# Nanobody mutations against S100-B

The target was protein S100-B from Neognathae.

Target sequence: MSELEKAMIAVIDAFHQYSGKEGDKHKLKKSELKELINNELPHFLGEIKDQETVDKVMEALDSNGDAECDFQEFVAFIAMVTAACHEFFEHE

Starting nanobody, numbered sequentially: QVQLQESGGGLVQAGGSLRLSCAASGSVSRFISMGWYRQAPGKQRELVAHSGLLGLTNYADSVKGRFTISRDNAKNTVYLQMNSLKPEDTAVYYCNARSMDRGGELYDYWGQGTQVTVSS

All structures and outcomes described here were computed by a predictive model, and none was measured.

## Trial 1

Mutating R to P at position 98 in CDR3 left predicted affinity essentially unchanged. The arginine had only grazed target H43, and the proline made no lasting contact. Elsewhere, binder I32 reached target F44 and binder S33 hydrogen-bonded to the target H43 backbone, while binder M100 lost target F89. These shifts may have offset one another, and the parent sequence was retained.

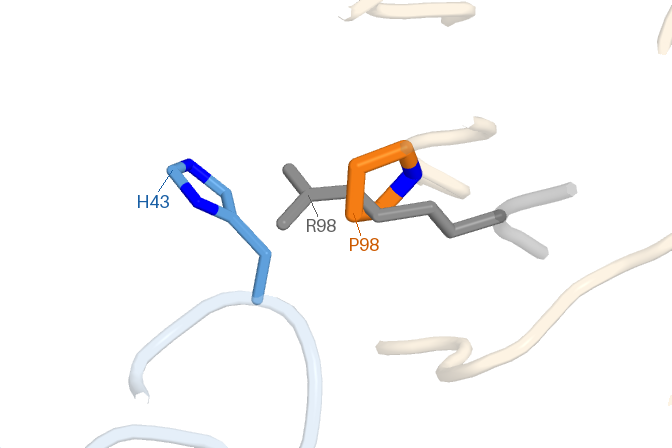
R to P at position 98 near target H43, with the old side chain in gray, the new one in orange and target residues in blue. Only one of the repeated predictions is pictured each time, with dashes for its possible hydrogen bonds; the discussion ignores those that don't recur across predictions.

## Trial 2

The mutation F to Y at position 31 in CDR1 was predicted to be harmless, but brought no gain and was not kept. Both rings only brushed target F88, so the added hydroxyl probably had little to act on.

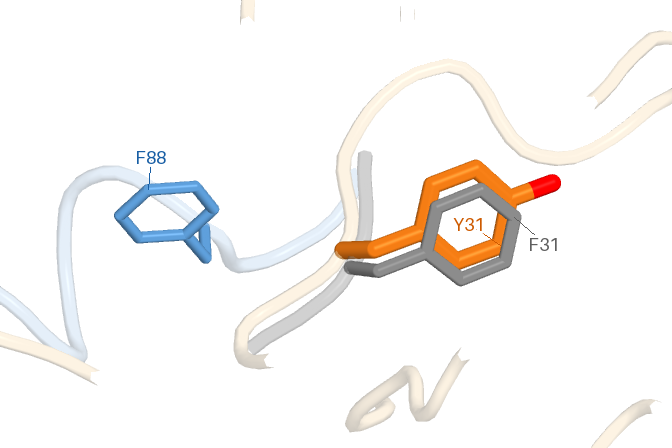
F to Y at position 31, beside target F88.

## Trial 3

Together, F to P at position 31 and R to E at position 98 performed on a par with the parent sequence in silico. Binder P31 remained marginal to target F88. Binder E98 lay against target H43 and hydrogen-bonded to it, as a carboxylate can with histidine, and binder L53 gained contact with F88. These additions yielded no net benefit, and neither mutation was adopted.

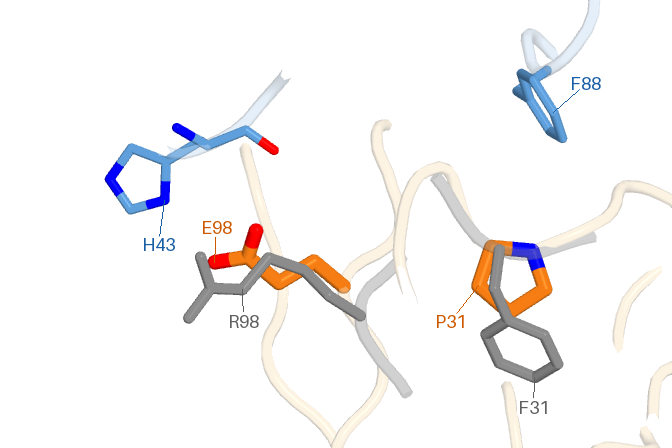
R to E at position 98 and F to P at position 31, with target H43 and F88.

## Trial 4

The modelled interaction was about as strong after L to M at position 53 in CDR2 and S to F at position 99 in CDR3. Binder L53 had rested against target F44 and C85, with a backbone-to-backbone hydrogen bond to F44. Methionine kept the packing and reached target A84, but lost that bond. Binder F99 met target F88, where serine had made no regular contact. Gains and losses may have cancelled, and the parent sequence stood.

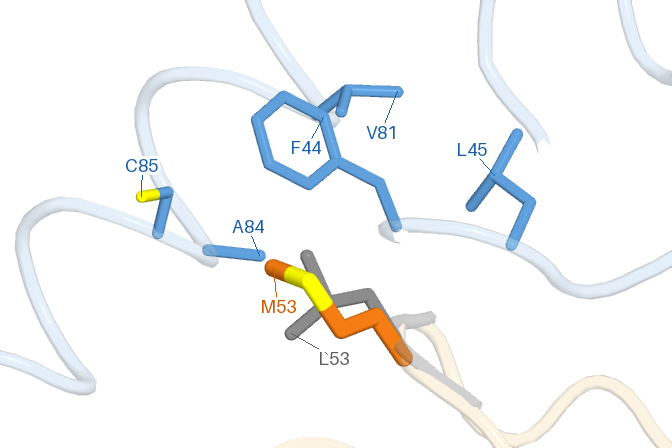
L to M at position 53, with target F44, L45, V81, A84 and C85.

## Trial 5

With V to K at position 28 in CDR1 and M to V at position 100 in CDR3, predicted affinity increased. Binder K28 lightly touched target H91, which the valine had not engaged. Binder V100 kept methionine's contact with target F89 but gave up F44. Binder I32 now met F44, and binder L53 reached target F88. The smaller valine may have let these hydrophobic groups settle together, although neither mutation was tested alone. This variant became the parent sequence.

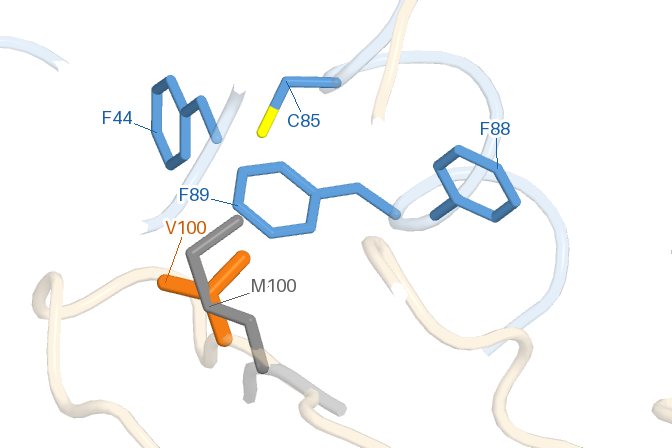
M to V at position 100, with target F44, C85, F88 and F89.

## Trial 6

A variant carrying S to I at position 29, F to W at position 31 and L to F at position 54 was predicted to bind far worse and was dropped. The model could not place it reliably, so its contacts were unknown. In the parent sequence, binder S29 and F31 were peripheral, whereas L54 in CDR2 sat against target L45 and M80. Larger side chains may have disturbed the fit, but no single mutation could be blamed.

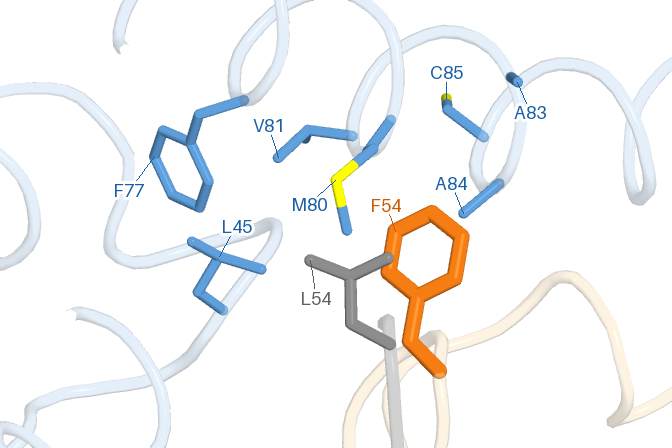
L to F at position 54, laid onto the parent sequence's pose, with target L45, F77, M80, V81, A83, A84 and C85.

## Trial 7

Combining I to V at position 32, L to R at position 53 and L to V at position 106 made the modelled interaction much weaker. No dependable complex emerged, and the variant was discarded. Binder L53 had occupied a hydrophobic patch of target F44, A84, C85 and F88, a poor setting for a charge. The valines also shortened side chains that had met the target: I32 at F44 and F88, and L106 at H43. Any of the three could have contributed.

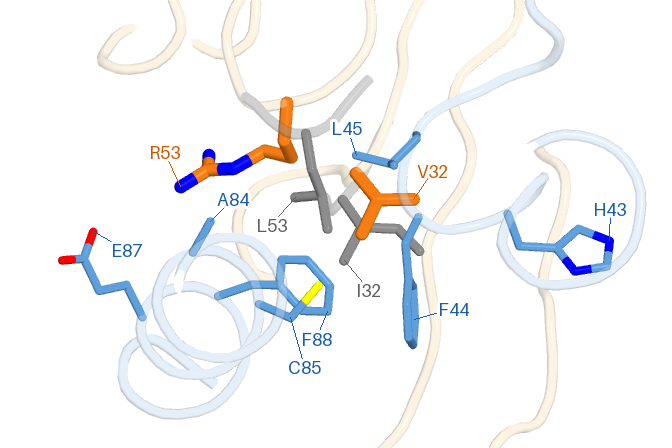
L to R at position 53 and I to V at position 32, with target H43, F44, L45, A84, C85, E87 and F88.

## Trial 8

The mutations F to E at position 31, L to T at position 54 and L to F at position 56 were jointly predicted to be very harmful and were not retained. The binding geometry was uncertain. Binder L54 and L56 had both covered target L45, with L54 also reaching M80 and L56 reaching V57. A small polar residue and a rigid ring plausibly matched this nonpolar surface less well, though the new charge near target F88 may also have mattered.

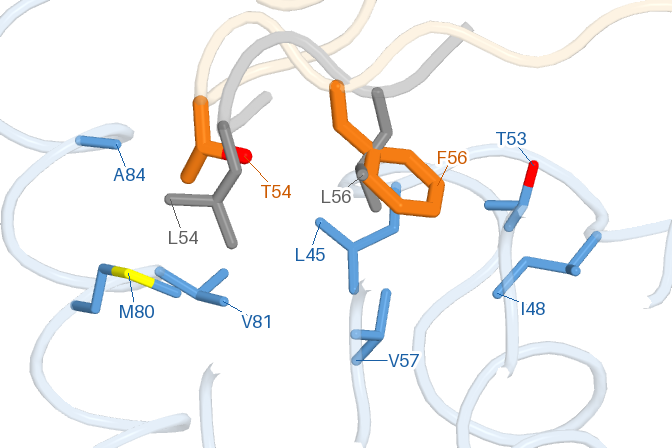
L to T at position 54 and L to F at position 56, with target L45, I48, T53, V57, M80, V81 and A84.

## Trial 9

Predicted affinity decreased sharply with R to I at position 30, F to L at position 31 and L to N at position 53. This variant also lacked a trustworthy pose and was set aside. Binder R30 had leaned on target F88, with F31 at its margin. Asparagine at 53 would bring a polar amide into the hydrophobic patch around target F44, a plausible but unisolated cause.

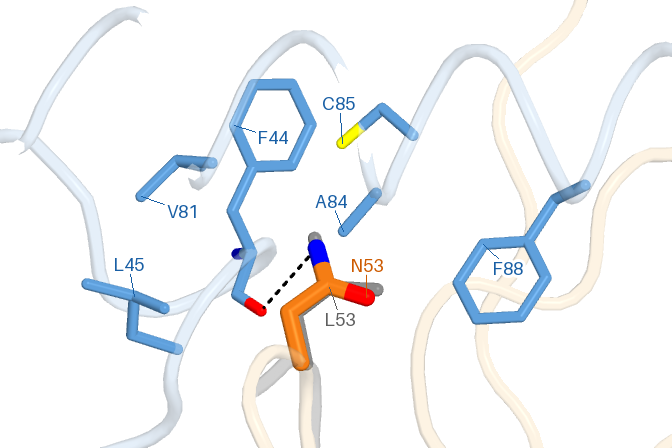
L to N at position 53, with target F44, L45, V81, A84, C85 and F88.

## Trial 10

On its own, L to I at position 53 underperformed in silico, so leucine stayed. Isoleucine preserved the backbone hydrogen bond to target F44 and the contacts with F44, A84 and F88, but exchanged C85 for L45. Binder L54 and L56 both lost their hold on target L45. Branching nearer the backbone may have displaced these neighbours, suggesting that shape mattered here as well as hydrophobicity.

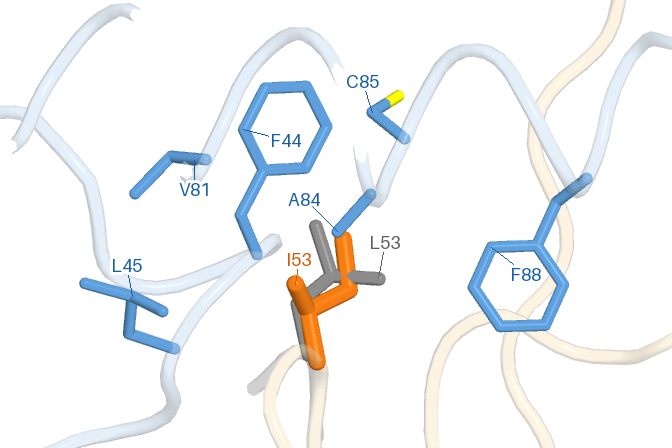
L to I at position 53, with target F44, L45, V81, A84, C85 and F88.

## Trial 11

Mutating S to L at position 29 in CDR1 made no appreciable difference to predicted affinity. Neither residue touched the target consistently, so the added hydrophobic surface apparently found no partner. The parent sequence was unchanged.

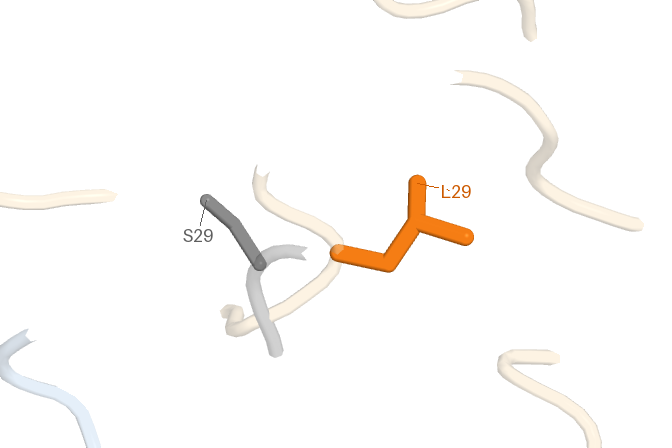
S to L at position 29, with the old binder laid onto the new pose and no target residue near enough to draw.

## Trial 12

The combination of F to W at position 31, L to F at position 54 and R to E at position 98 was predicted to bind worse and was not pursued. Binder W31 only skimmed target F88, and E98 again hydrogen-bonded to target H43. Binder F54 kept target L45 and M80 and added V81 and A84, while binder R102 lost target F89. The contacts did not clearly explain the decline, but broader packing at 54 was no guarantee of improvement.

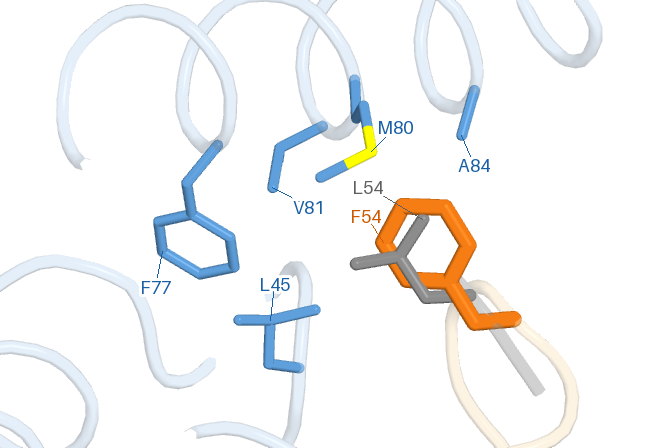
L to F at position 54, with target L45, F77, M80, V81 and A84.

## Trial 13

The modelled interaction weakened with I to M at position 32, L to I at position 54 and R to T at position 102. All three binder positions had touched hydrophobic target residues: I32 at F44 and F88, L54 at L45 and M80, and R102 at F89. Reshaping them together may have loosened the fit, but the pose was too uncertain to show how. The mutations were discarded.

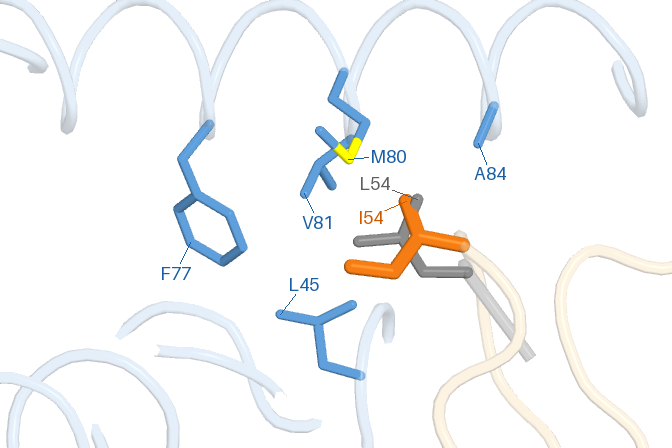
L to I at position 54, with target L45, F77, M80, V81 and A84.

## Trial 14

The mutation D to E at position 101 in CDR3 was predicted to be neutral and was not carried forward. The longer side chain kept the negative charge and lost only a faint contact with target F89, which probably contributed little.

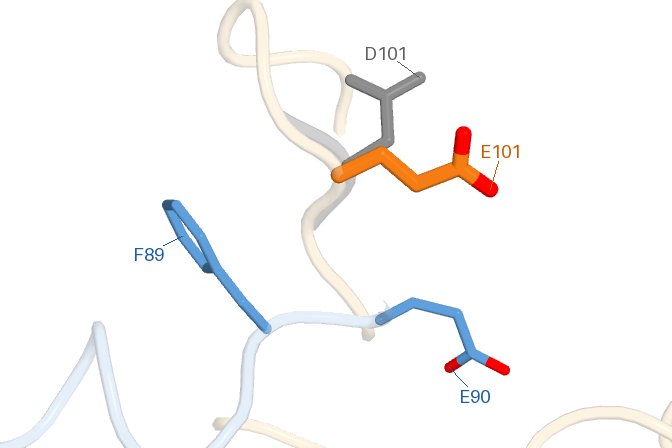
D to E at position 101, with target F89 and E90.

## Trial 15

The single mutation G to F at position 52 in CDR2 greatly outperformed the parent sequence in silico and was adopted. Glycine had hardly reached target F44. The new ring lay across target H43, F44, L45 and G46, where a helix gives way to a loop, and probably filled space that glycine had left empty. Binder N58 gained contact with target E47. The improvement came despite binder L56 losing target V57 and framework K64 losing target D50.

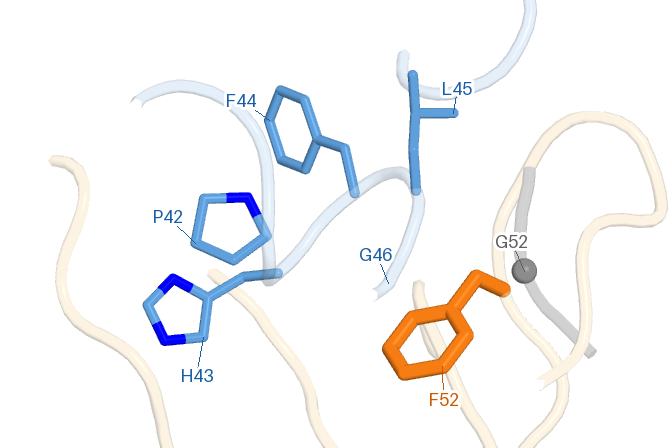
G to F at position 52, with target P42, H43, F44, L45 and G46.

## Trial 16

Predicted affinity held steady with K to Y at position 28 and S to L at position 29. Binder Y28 settled against target H91, whereas lysine had no persistent contact in this parent sequence. Binder L29 lost serine's slight contacts with target F88 and E92. These exchanges at the target's C-terminal end seemed to matter little, and neither mutation was kept.

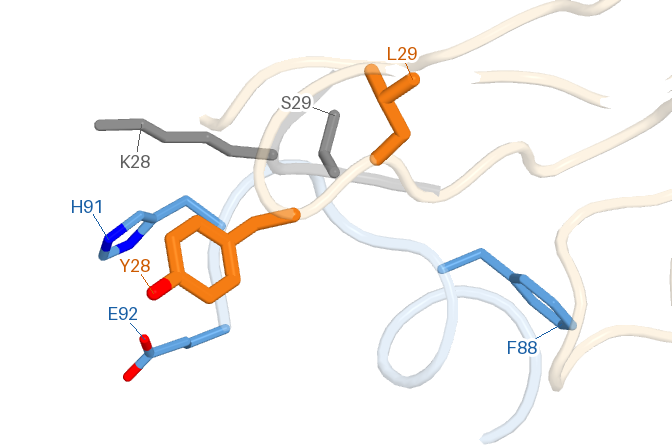
K to Y at position 28 and S to L at position 29, with target F88, H91 and E92.

## Trial 17

Together, R to G at position 30, D to T at position 101 and D to S at position 108 were predicted to be helpful and were adopted. Binder G30 replaced arginine's packing against target F88 and H91 with a backbone-to-backbone hydrogen bond to F88, perhaps allowed by glycine's flexibility. Binder T101 just grazed target F89, and position 108 stayed clear of the target. Removing two negative charges may also have suited this acidic protein, but the contributions were not separated.

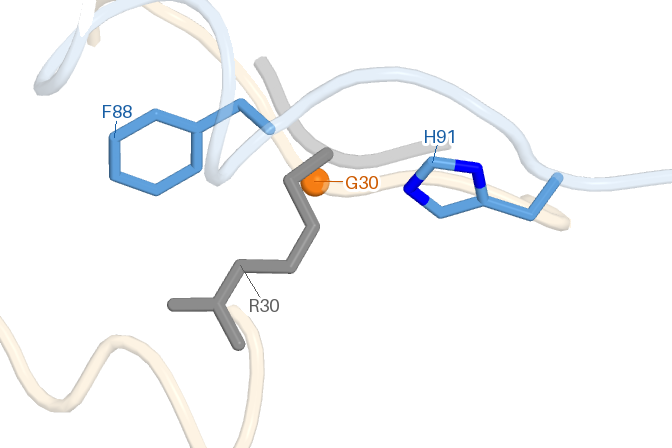
R to G at position 30, with target F88 and H91.

## Final design and target preferences

The design from trial 17 was the best overall and was predicted to bind far better than the starting nanobody. It carried K28, G30, F52, V100, T101 and S108, and its interface was modelled with confidence.

Final sequence: QVQLQESGGGLVQAGGSLRLSCAASGSKSGFISMGWYRQAPGKQRELVAHSFLLGLTNYADSVKGRFTISRDNAKNTVYLQMNSLKPEDTAVYYCNARSVTRGGELYSYWGQGTQVTVSS

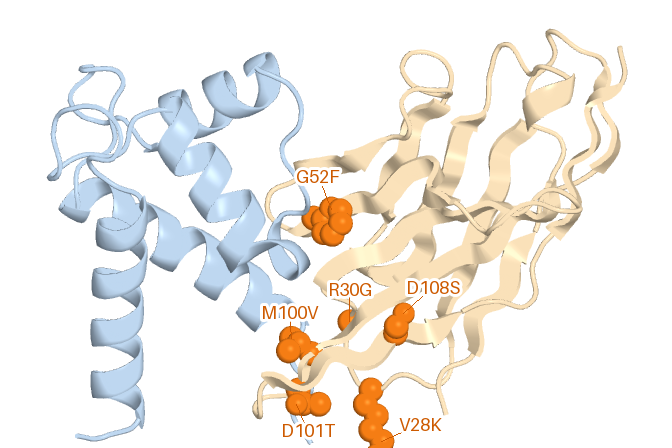
The final complex, with the target in pale blue, the binder in pale orange and side chains that differ from the start as orange spheres.

The predictions favored hydrophobic coverage of target F44, L45 and the helical stretch from V81 to F88, mainly by CDR2. An aromatic ring at binder position 52 gave the only gain traced to one mutation. Leucine was favored at 53, with its backbone bonded to target F44, although methionine was tolerated in a paired change. Leucines at 54 and 56 covered target L45, and every variant replacing either fared worse, always alongside other mutations.

Around this core, the favored design placed I32 against target F44, V100 and R102 against F89, and L106 against H43. Hydrogen bonds joined binder G30 to the F88 backbone, N58 to the E47 backbone and R102 to H91. Binder positions 29, 31 and 98 tolerated some substitutions without benefit. The predictions argued against isoleucine at 53 and, less directly, against charged or polar side chains there and reshaping of the neighbouring leucines.